How does a binder grip a site made largely of loops, where exposed backbone, prolines and hydrophobic side chains lie among charged residues? Any polar group it buries gives up water and needs a new partner, while the nonpolar surfaces need a close fit. Here a nanobody (VHH) meets that problem on a stress-response A/B barrel domain-containing protein from leotiomyceta.

The target sequence is: MSPTKPIRRVTLFKIPAEEDQQKVLAIYKEMPDKAKRDGQPYILSLAAGPTIEDQRNQGYTIAVISIFASEDDMKYYDNECEAHAALKKVAKPLLQGMMMVYFESIFD

The starting nanobody is: QLQLVESGGGLVQAGGSMRLSCAASGTSFVLVMGWHRQAPGKQRELVAKIYRERIYYDDSVKGRFTISRDNTKNTVYLQMNSLKVEDTAVYYCAALVPNLGGEWYWGQGTQVTVSS

Modelled complex:
Amino acid sequence: MSPTKPIRRVTLFKIPAEEDQQKVLAIYKEMPDKAKRDGQPYILSLAAGPTIEDQRNQGYTIAVISIFASEDDMKYYDNECEAHAALKKVAKPLLQGMMMVYFESIFD
Amino acid sequence: QLQLVESGGGLVQAGGSMRLSCAASGTSFVLVMGWHRQAPGKQRELVAKIYRERIYYDDSVKGRFTISRDNTKNTVYLQMNSLKVEDTAVYYCAALVPNLGGEWYWGQGTQVTVSS
């Protein structure tokens, strides 16, 4: 009943062209500064980068790890955050696939 | 850069009251503030937290403890009423700050001892 733990989120993108990967990563680079809720930053942590080659990559070329203070903040990120909406406009035509999972860490 | 400084702990008789304060210093916006406690031989547990307008209390303190926050002073308070011997613990101020890794920042803790 208590949403006492941060929400950790993993997002993986299949974006084959390196030039397209860099366009998406450039927007993520600005995300900590641009993503606001009620005029204040709200994302606790953001890490993003191209995947390192490995046969197990399954075609995923970008990995993103984000942390939110609550599921409500993550839903805001998905549904209302203008900085994330700007990312989605650039990324959606470039994706050949994606996955996203979110969870509370057992270590939190 | 962020520092959390607790004050207000000490010895109190059961049934009594005590108020803890925690000031956050630094230039960062503090998103979540709260209080955890750790009794001897036990795990640190969340007591109360405040995030924007939303407040959470652990069931063991609900109705007896009140958390409040003064954003102009970056200070969080814990008013503890109807204290029980079971409330004896070190109380830690805690904070979550945007863009700082997602880990709780902790104060040094203040001892609260409730005597029968």

All structures here come from a model, and every effect on binding is predicted from them rather than measured. Numbering runs sequentially along each chain and follows no antibody scheme.

At the start, the nanobody's CDR3 loop pairs its backbone with that of target I43 and L44. CDR1 rests on target Q40 and Y42, while CDR2 reaches the target's N-terminal segment, R37 and the region around D73. Each variant in this ranked series is made from the best design so far and compared with it.

What happens with Y56R/P98L, which alters both CDR2 and CDR3? The calculation strongly disfavors it. Beforehand, binder Y56 lies against target S2 and T4, and binder P98 against target P41. The variant trades an aromatic ring for a charge and a rigid proline for a bulkier residue, but it has no reliable pose, and neither change can be singled out.

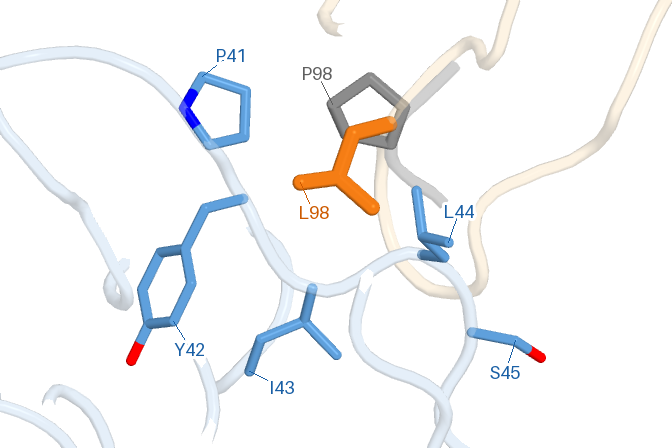
P98L laid onto the earlier design's pose beside target P41 to S45, with the old side chain gray, the new one orange and target residues blue. Here and below, any dashes link polar atoms that lie close in one sampled model; some don't hold up in repeat predictions, and the text doesn't count them.

How does L96I fare in CDR3? It is strongly disfavored. Binder L96 sits against target L44, whereas the isoleucine variant cannot be placed with confidence. Isoleucine has the same atoms but branches closer to the backbone, which suggests that shape matters here beyond hydrophobicity.

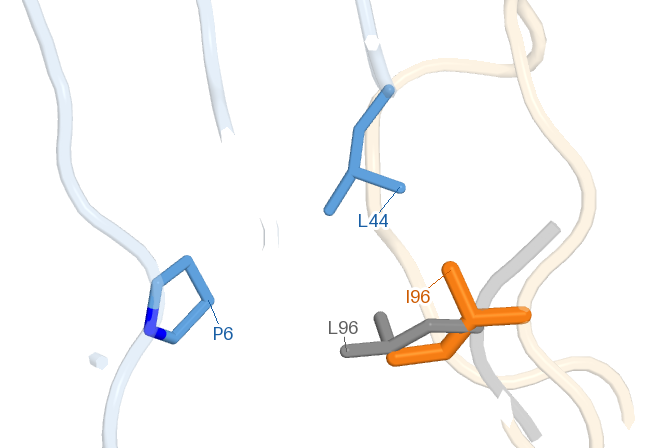
L96I with target P6 and L44.

What about F29Y/P98A, in CDR1 and CDR3? The calculation favors the pair, and both changes are carried forward. Binder Y29 keeps the phenylalanine's contact with target Q40 and also reaches P41, which binder A98 still touches. Elsewhere, binder K49 loses its hydrogen bond to target P3, and binder R52 its salt bridge to target D73. Broader packing or a less constrained loop may outweigh those losses, but the trial does not separate the two changes.

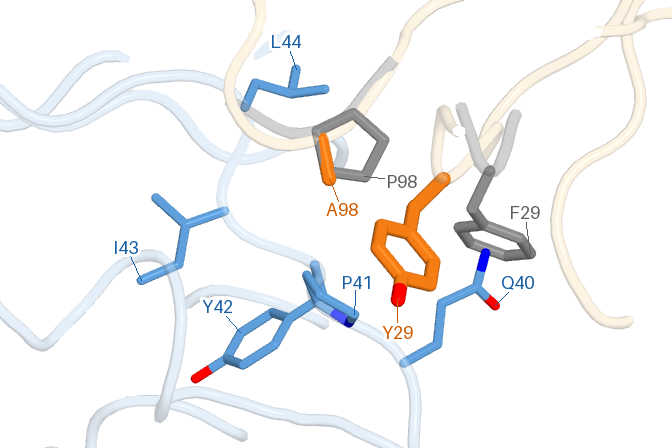
F29Y/P98A with target Q40 to L44.

How does the new design respond to N99L in CDR3? The change is heavily disfavored. Binder N99 lies against target P32 and hydrogen-bonds to its backbone. Leucine touches target P32 and P41 and keeps the backbone pairing with I43 and L44, but its side chain cannot donate a hydrogen bond. Extra packing apparently does not replace that bond.

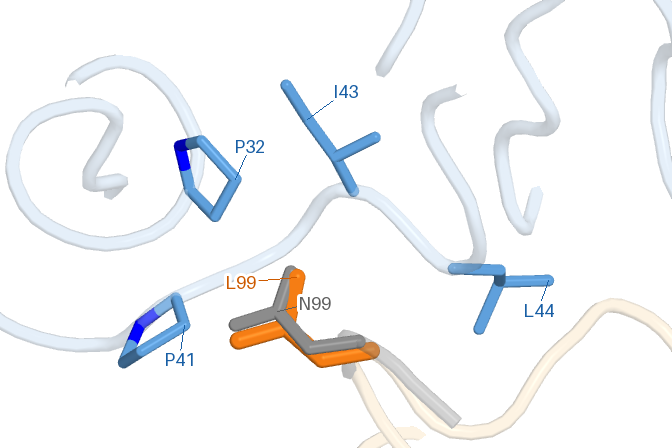
N99L with target P32, P41, I43 and L44.

What follows from G101I/E103D, further along CDR3? The calculation disfavors it by a wide margin. Binder G101 makes a backbone hydrogen bond with target L44, while binder E103 only grazes target R8. No dependable pose emerges for the variant. The loop may need glycine's small size or flexibility, though the shortened acid could also contribute.

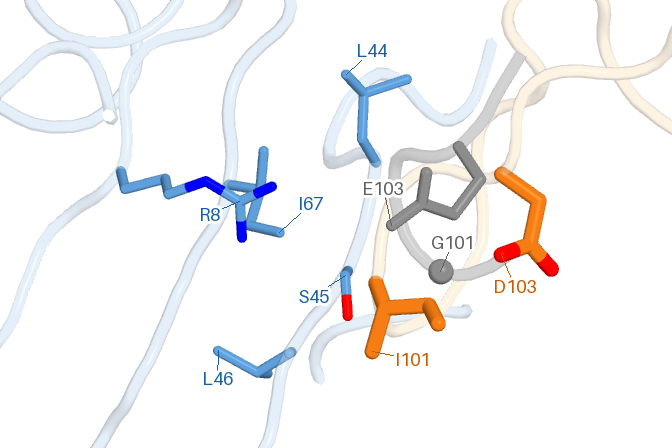
G101I/E103D laid onto the earlier design's pose, with target R8, L44, S45, L46 and I67.

Where does Y56L/V97W rank? It is strongly disfavored against the best design so far. Binder residue 56 shifts from target T4 to P3, and tryptophan at 97, like valine, hardly meets target L44. Binder K49 also moves its packing from target T4 to P3, and binder R52 regains its salt bridge with target D73. These contacts do not explain so large a drop, although tryptophan might crowd its own loop.

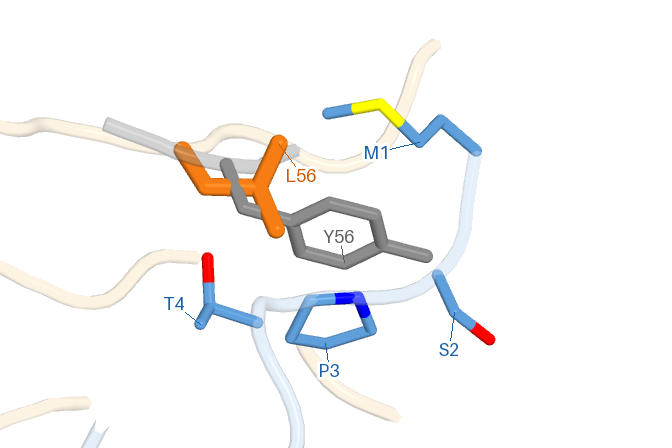
Y56L with target M1, S2, P3 and T4.

What if Y29F/A98V restores the phenylalanine and puts valine in CDR3? The calculation heavily disfavors this. Binder Y29 covers target Q40 and P41, and binder A98 also meets P41, but the variant's placement is uncertain. Since the starting design does adopt a pose with F29, the branched valine is the likelier cause, though it is not tested alone.

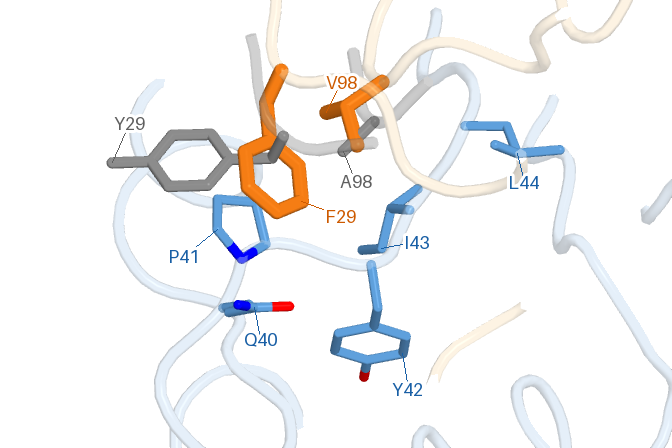
Y29F/A98V with target Q40 to L44.

What does G101R do by itself? It is strongly disfavored. With no trustworthy pose, the glycine's backbone bond to target L44 cannot be confirmed for arginine. This time the glycine is the only residue replaced, which supports the idea that the loop needs either little bulk here or backbone angles that suit glycine.

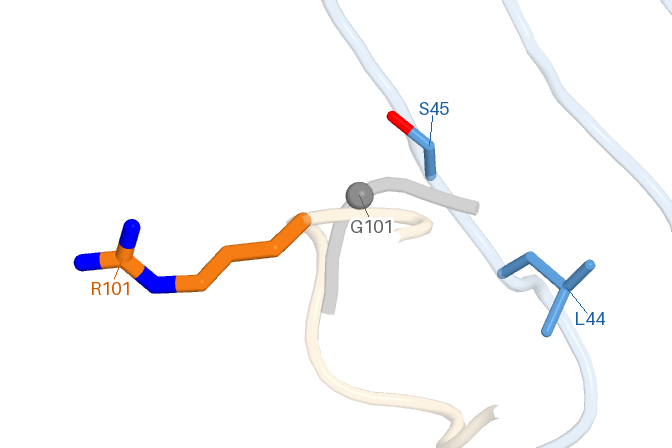
G101R with target L44 and S45.

How does R54S fare in CDR2? It is favored by the calculation and joins the best design so far. Binder R54 has no steady partner on the target at this stage, whereas serine settles against target P3. A short, neutral side chain may fit beside the target's N-terminal segment more easily than a long, charged one.

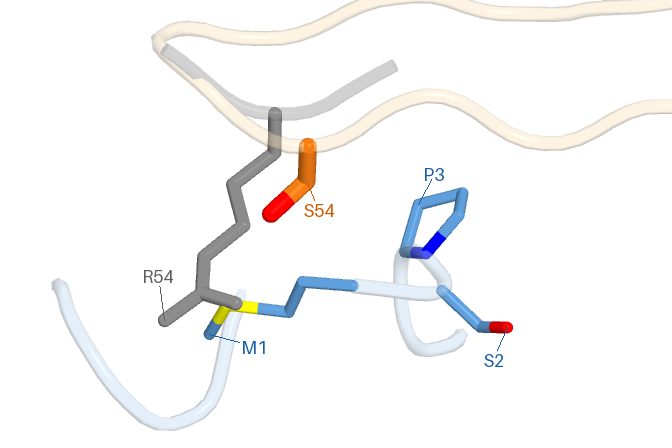
R54S with target M1, S2 and P3.

What comes of trimming CDR3 with V97A? The calculation favors it, and it is kept. Valine and alanine both merely brush target L44, so direct contacts do not explain the gain. A smaller side chain may let the loop settle more comfortably, which would also fit the poor showing of the variant with tryptophan here.

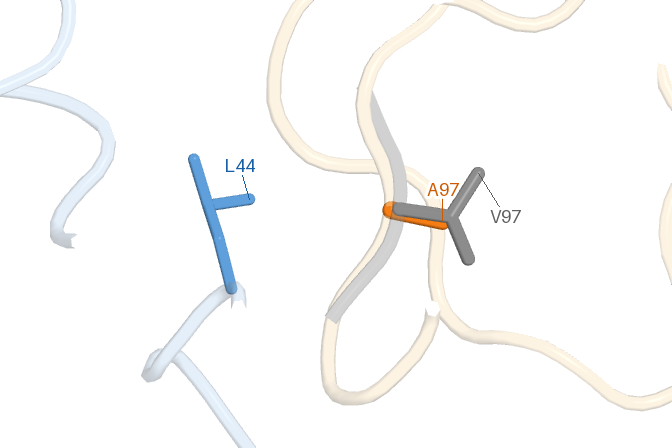
V97A with target L44.

And the same trimming two residues along, N99A? This is strongly disfavored. Alanine preserves the backbone pairing with target I43 and L44 but gives up both the packing and the hydrogen bond at target P32. Backbone pairing alone appears to be insufficient at this position.

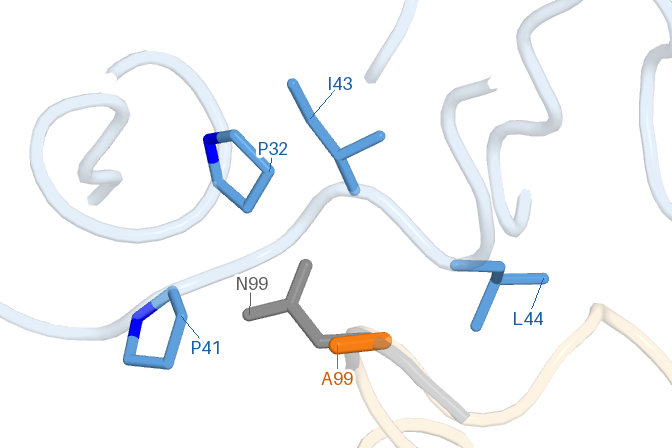
N99A with target P32, P41, I43 and L44.

What is the effect of Y29N/R52K, in CDR1 and CDR2? The calculation disfavors it. Binder N29 touches target P41 but loses the tyrosine's contact with Q40. Binder R52, by now, lies along target R37 and forms a salt bridge with D38. Lysine pairs with target D73 instead and no longer packs against R37, yet stays near its positive charge. Either loss of packing could matter, despite a new contact between binder A98 and target Y42.

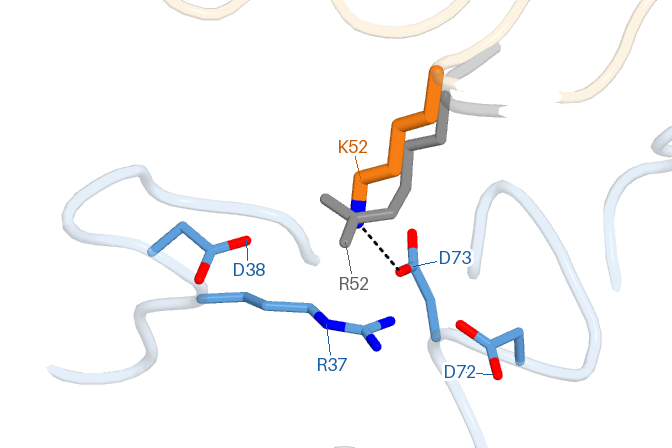
R52K with target R37, D38, D72 and D73.

How does CDR3 take L100W/G101I? The pair is heavily disfavored. Both original residues hydrogen-bond through their backbones to target L44, and the variant finds no convincing pose. Added bulk may disrupt that close approach. The result matches the other replacements of binder G101, so it says little about tryptophan at 100 alone.

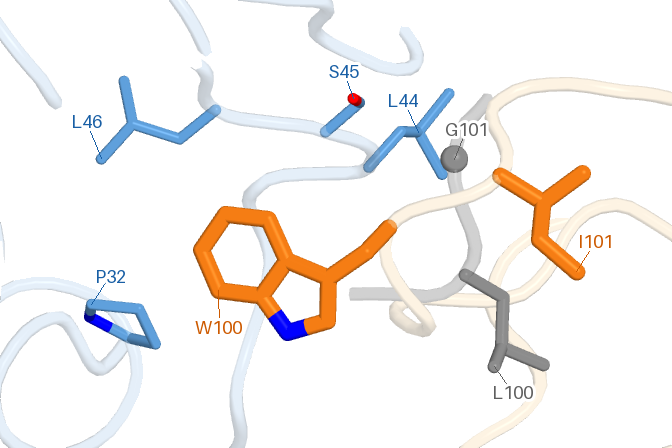
L100W/G101I with target P32, L44, S45 and L46.

What happens when Y56D puts an acid in CDR2? The calculation is about indifferent, and tyrosine stays. Binder Y56 now rests on target P3, whereas aspartate only skims T4. The ring's packing therefore seems dispensable in this design. That hints that the partner changes drove the earlier losses involving position 56, though the substitutions and backgrounds differ.

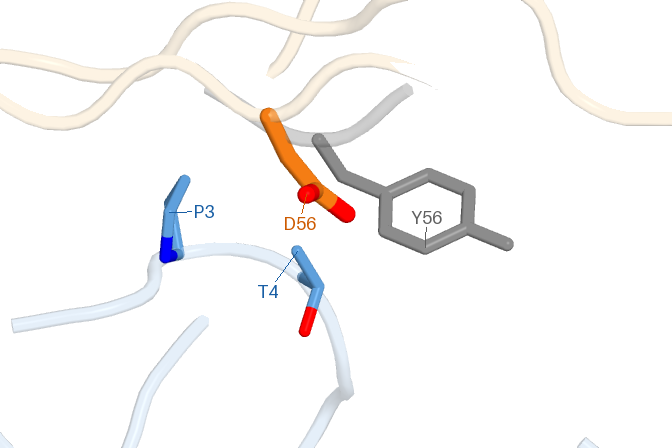
Y56D with target P3 and T4.

How does a small polar residue fare in N99S? The calculation strongly disfavors it. Asparagine bonds to the backbone of target P32, while the serine variant cannot be positioned reliably. Serine can donate a hydrogen bond, but it may be too short to reach the same partner.

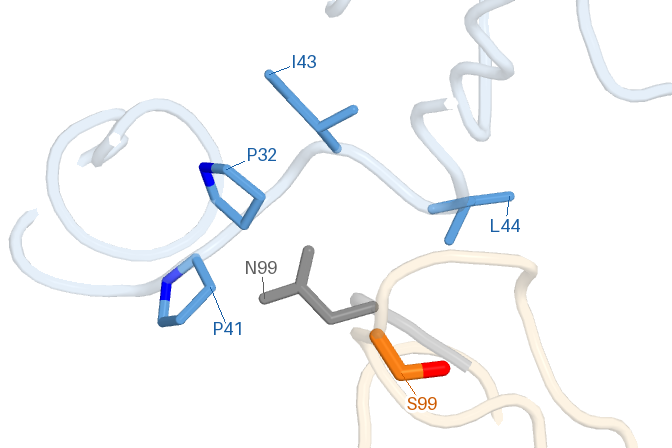
N99S with target P32, P41, I43 and L44.

What does an aromatic ring bring in L96F? The change is disfavored by a large margin. Leucine's contact with target L44 gives way to an uncertain pose. Since isoleucine and phenylalanine are both hydrophobic and both fare badly, this position seems to need leucine's particular shape.

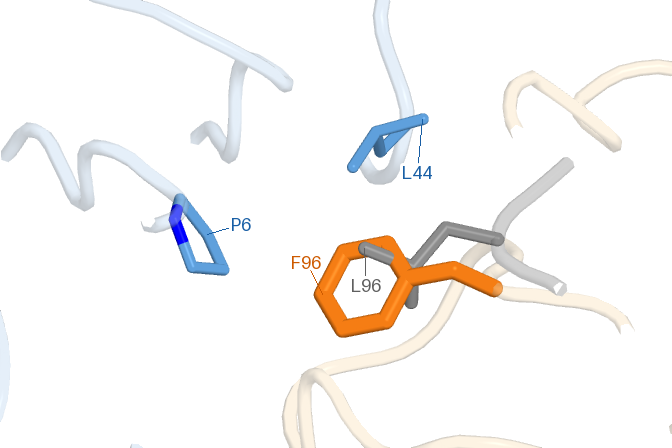
L96F with target P6 and L44.

How does N99L rank now that R54S and V97A are in place? It is again strongly disfavored. Leucine retains the packing on target P32 and the backbone pairing with I43 and L44, but loses the hydrogen bond to P32. Together with alanine and serine, this points to a need for both the reach and the polarity of asparagine.

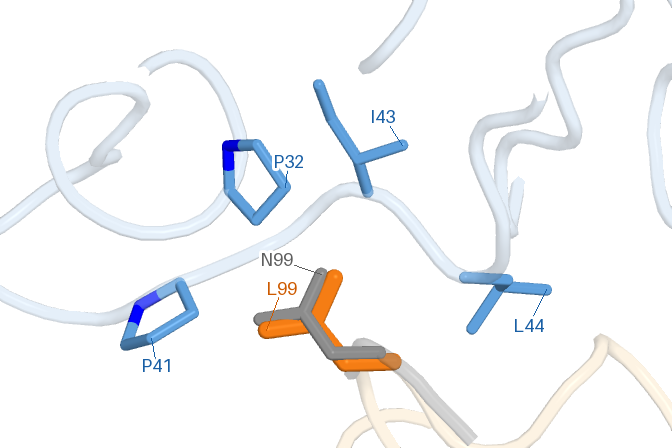
N99L with target P32, P41, I43 and L44.

The best design overall carries F29Y/R54S/V97A/P98A. The calculation strongly favors it over the start, and its interface is predicted with moderate confidence.

Its sequence is: QLQLVESGGGLVQAGGSMRLSCAASGTSYVLVMGWHRQAPGKQRELVAKIYRESIYYDDSVKGRFTISRDNTKNTVYLQMNSLKVEDTAVYYCAALAANLGGEWYWGQGTQVTVSS

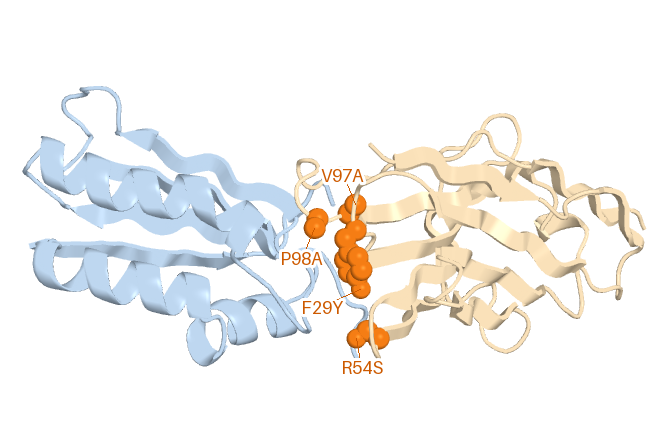
The whole final complex, with the target pale blue, the binder pale orange and the side chains of F29Y/R54S/V97A/P98A as orange spheres.

For this target, the predictions favor a binder whose residues 99 to 101 pair with the backbone of target I43 and L44. They prefer asparagine at binder position 99 to bond with target P32, glycine at binder position 101, and leucine at binder position 96 against target L44. Small residues are favored at binder positions 54 and 97, and binder Y29 and A98 are favored as a pair around target P41.

In CDR2, binder K49 hydrogen-bonds to target T4 and binder Y51 to target D73, though neither is varied. Binder R52 pairs with target D38 but is never changed alone, and binder position 56 tolerates aspartate. The predictions argue against replacing binder L96, N99 or G101, and the variants with bulkier residues at 97 or 98 also fare badly, though always alongside another change. Above all, they favor preserving the hydrogen bonds and close fit of CDR3 over adding hydrophobic bulk to it.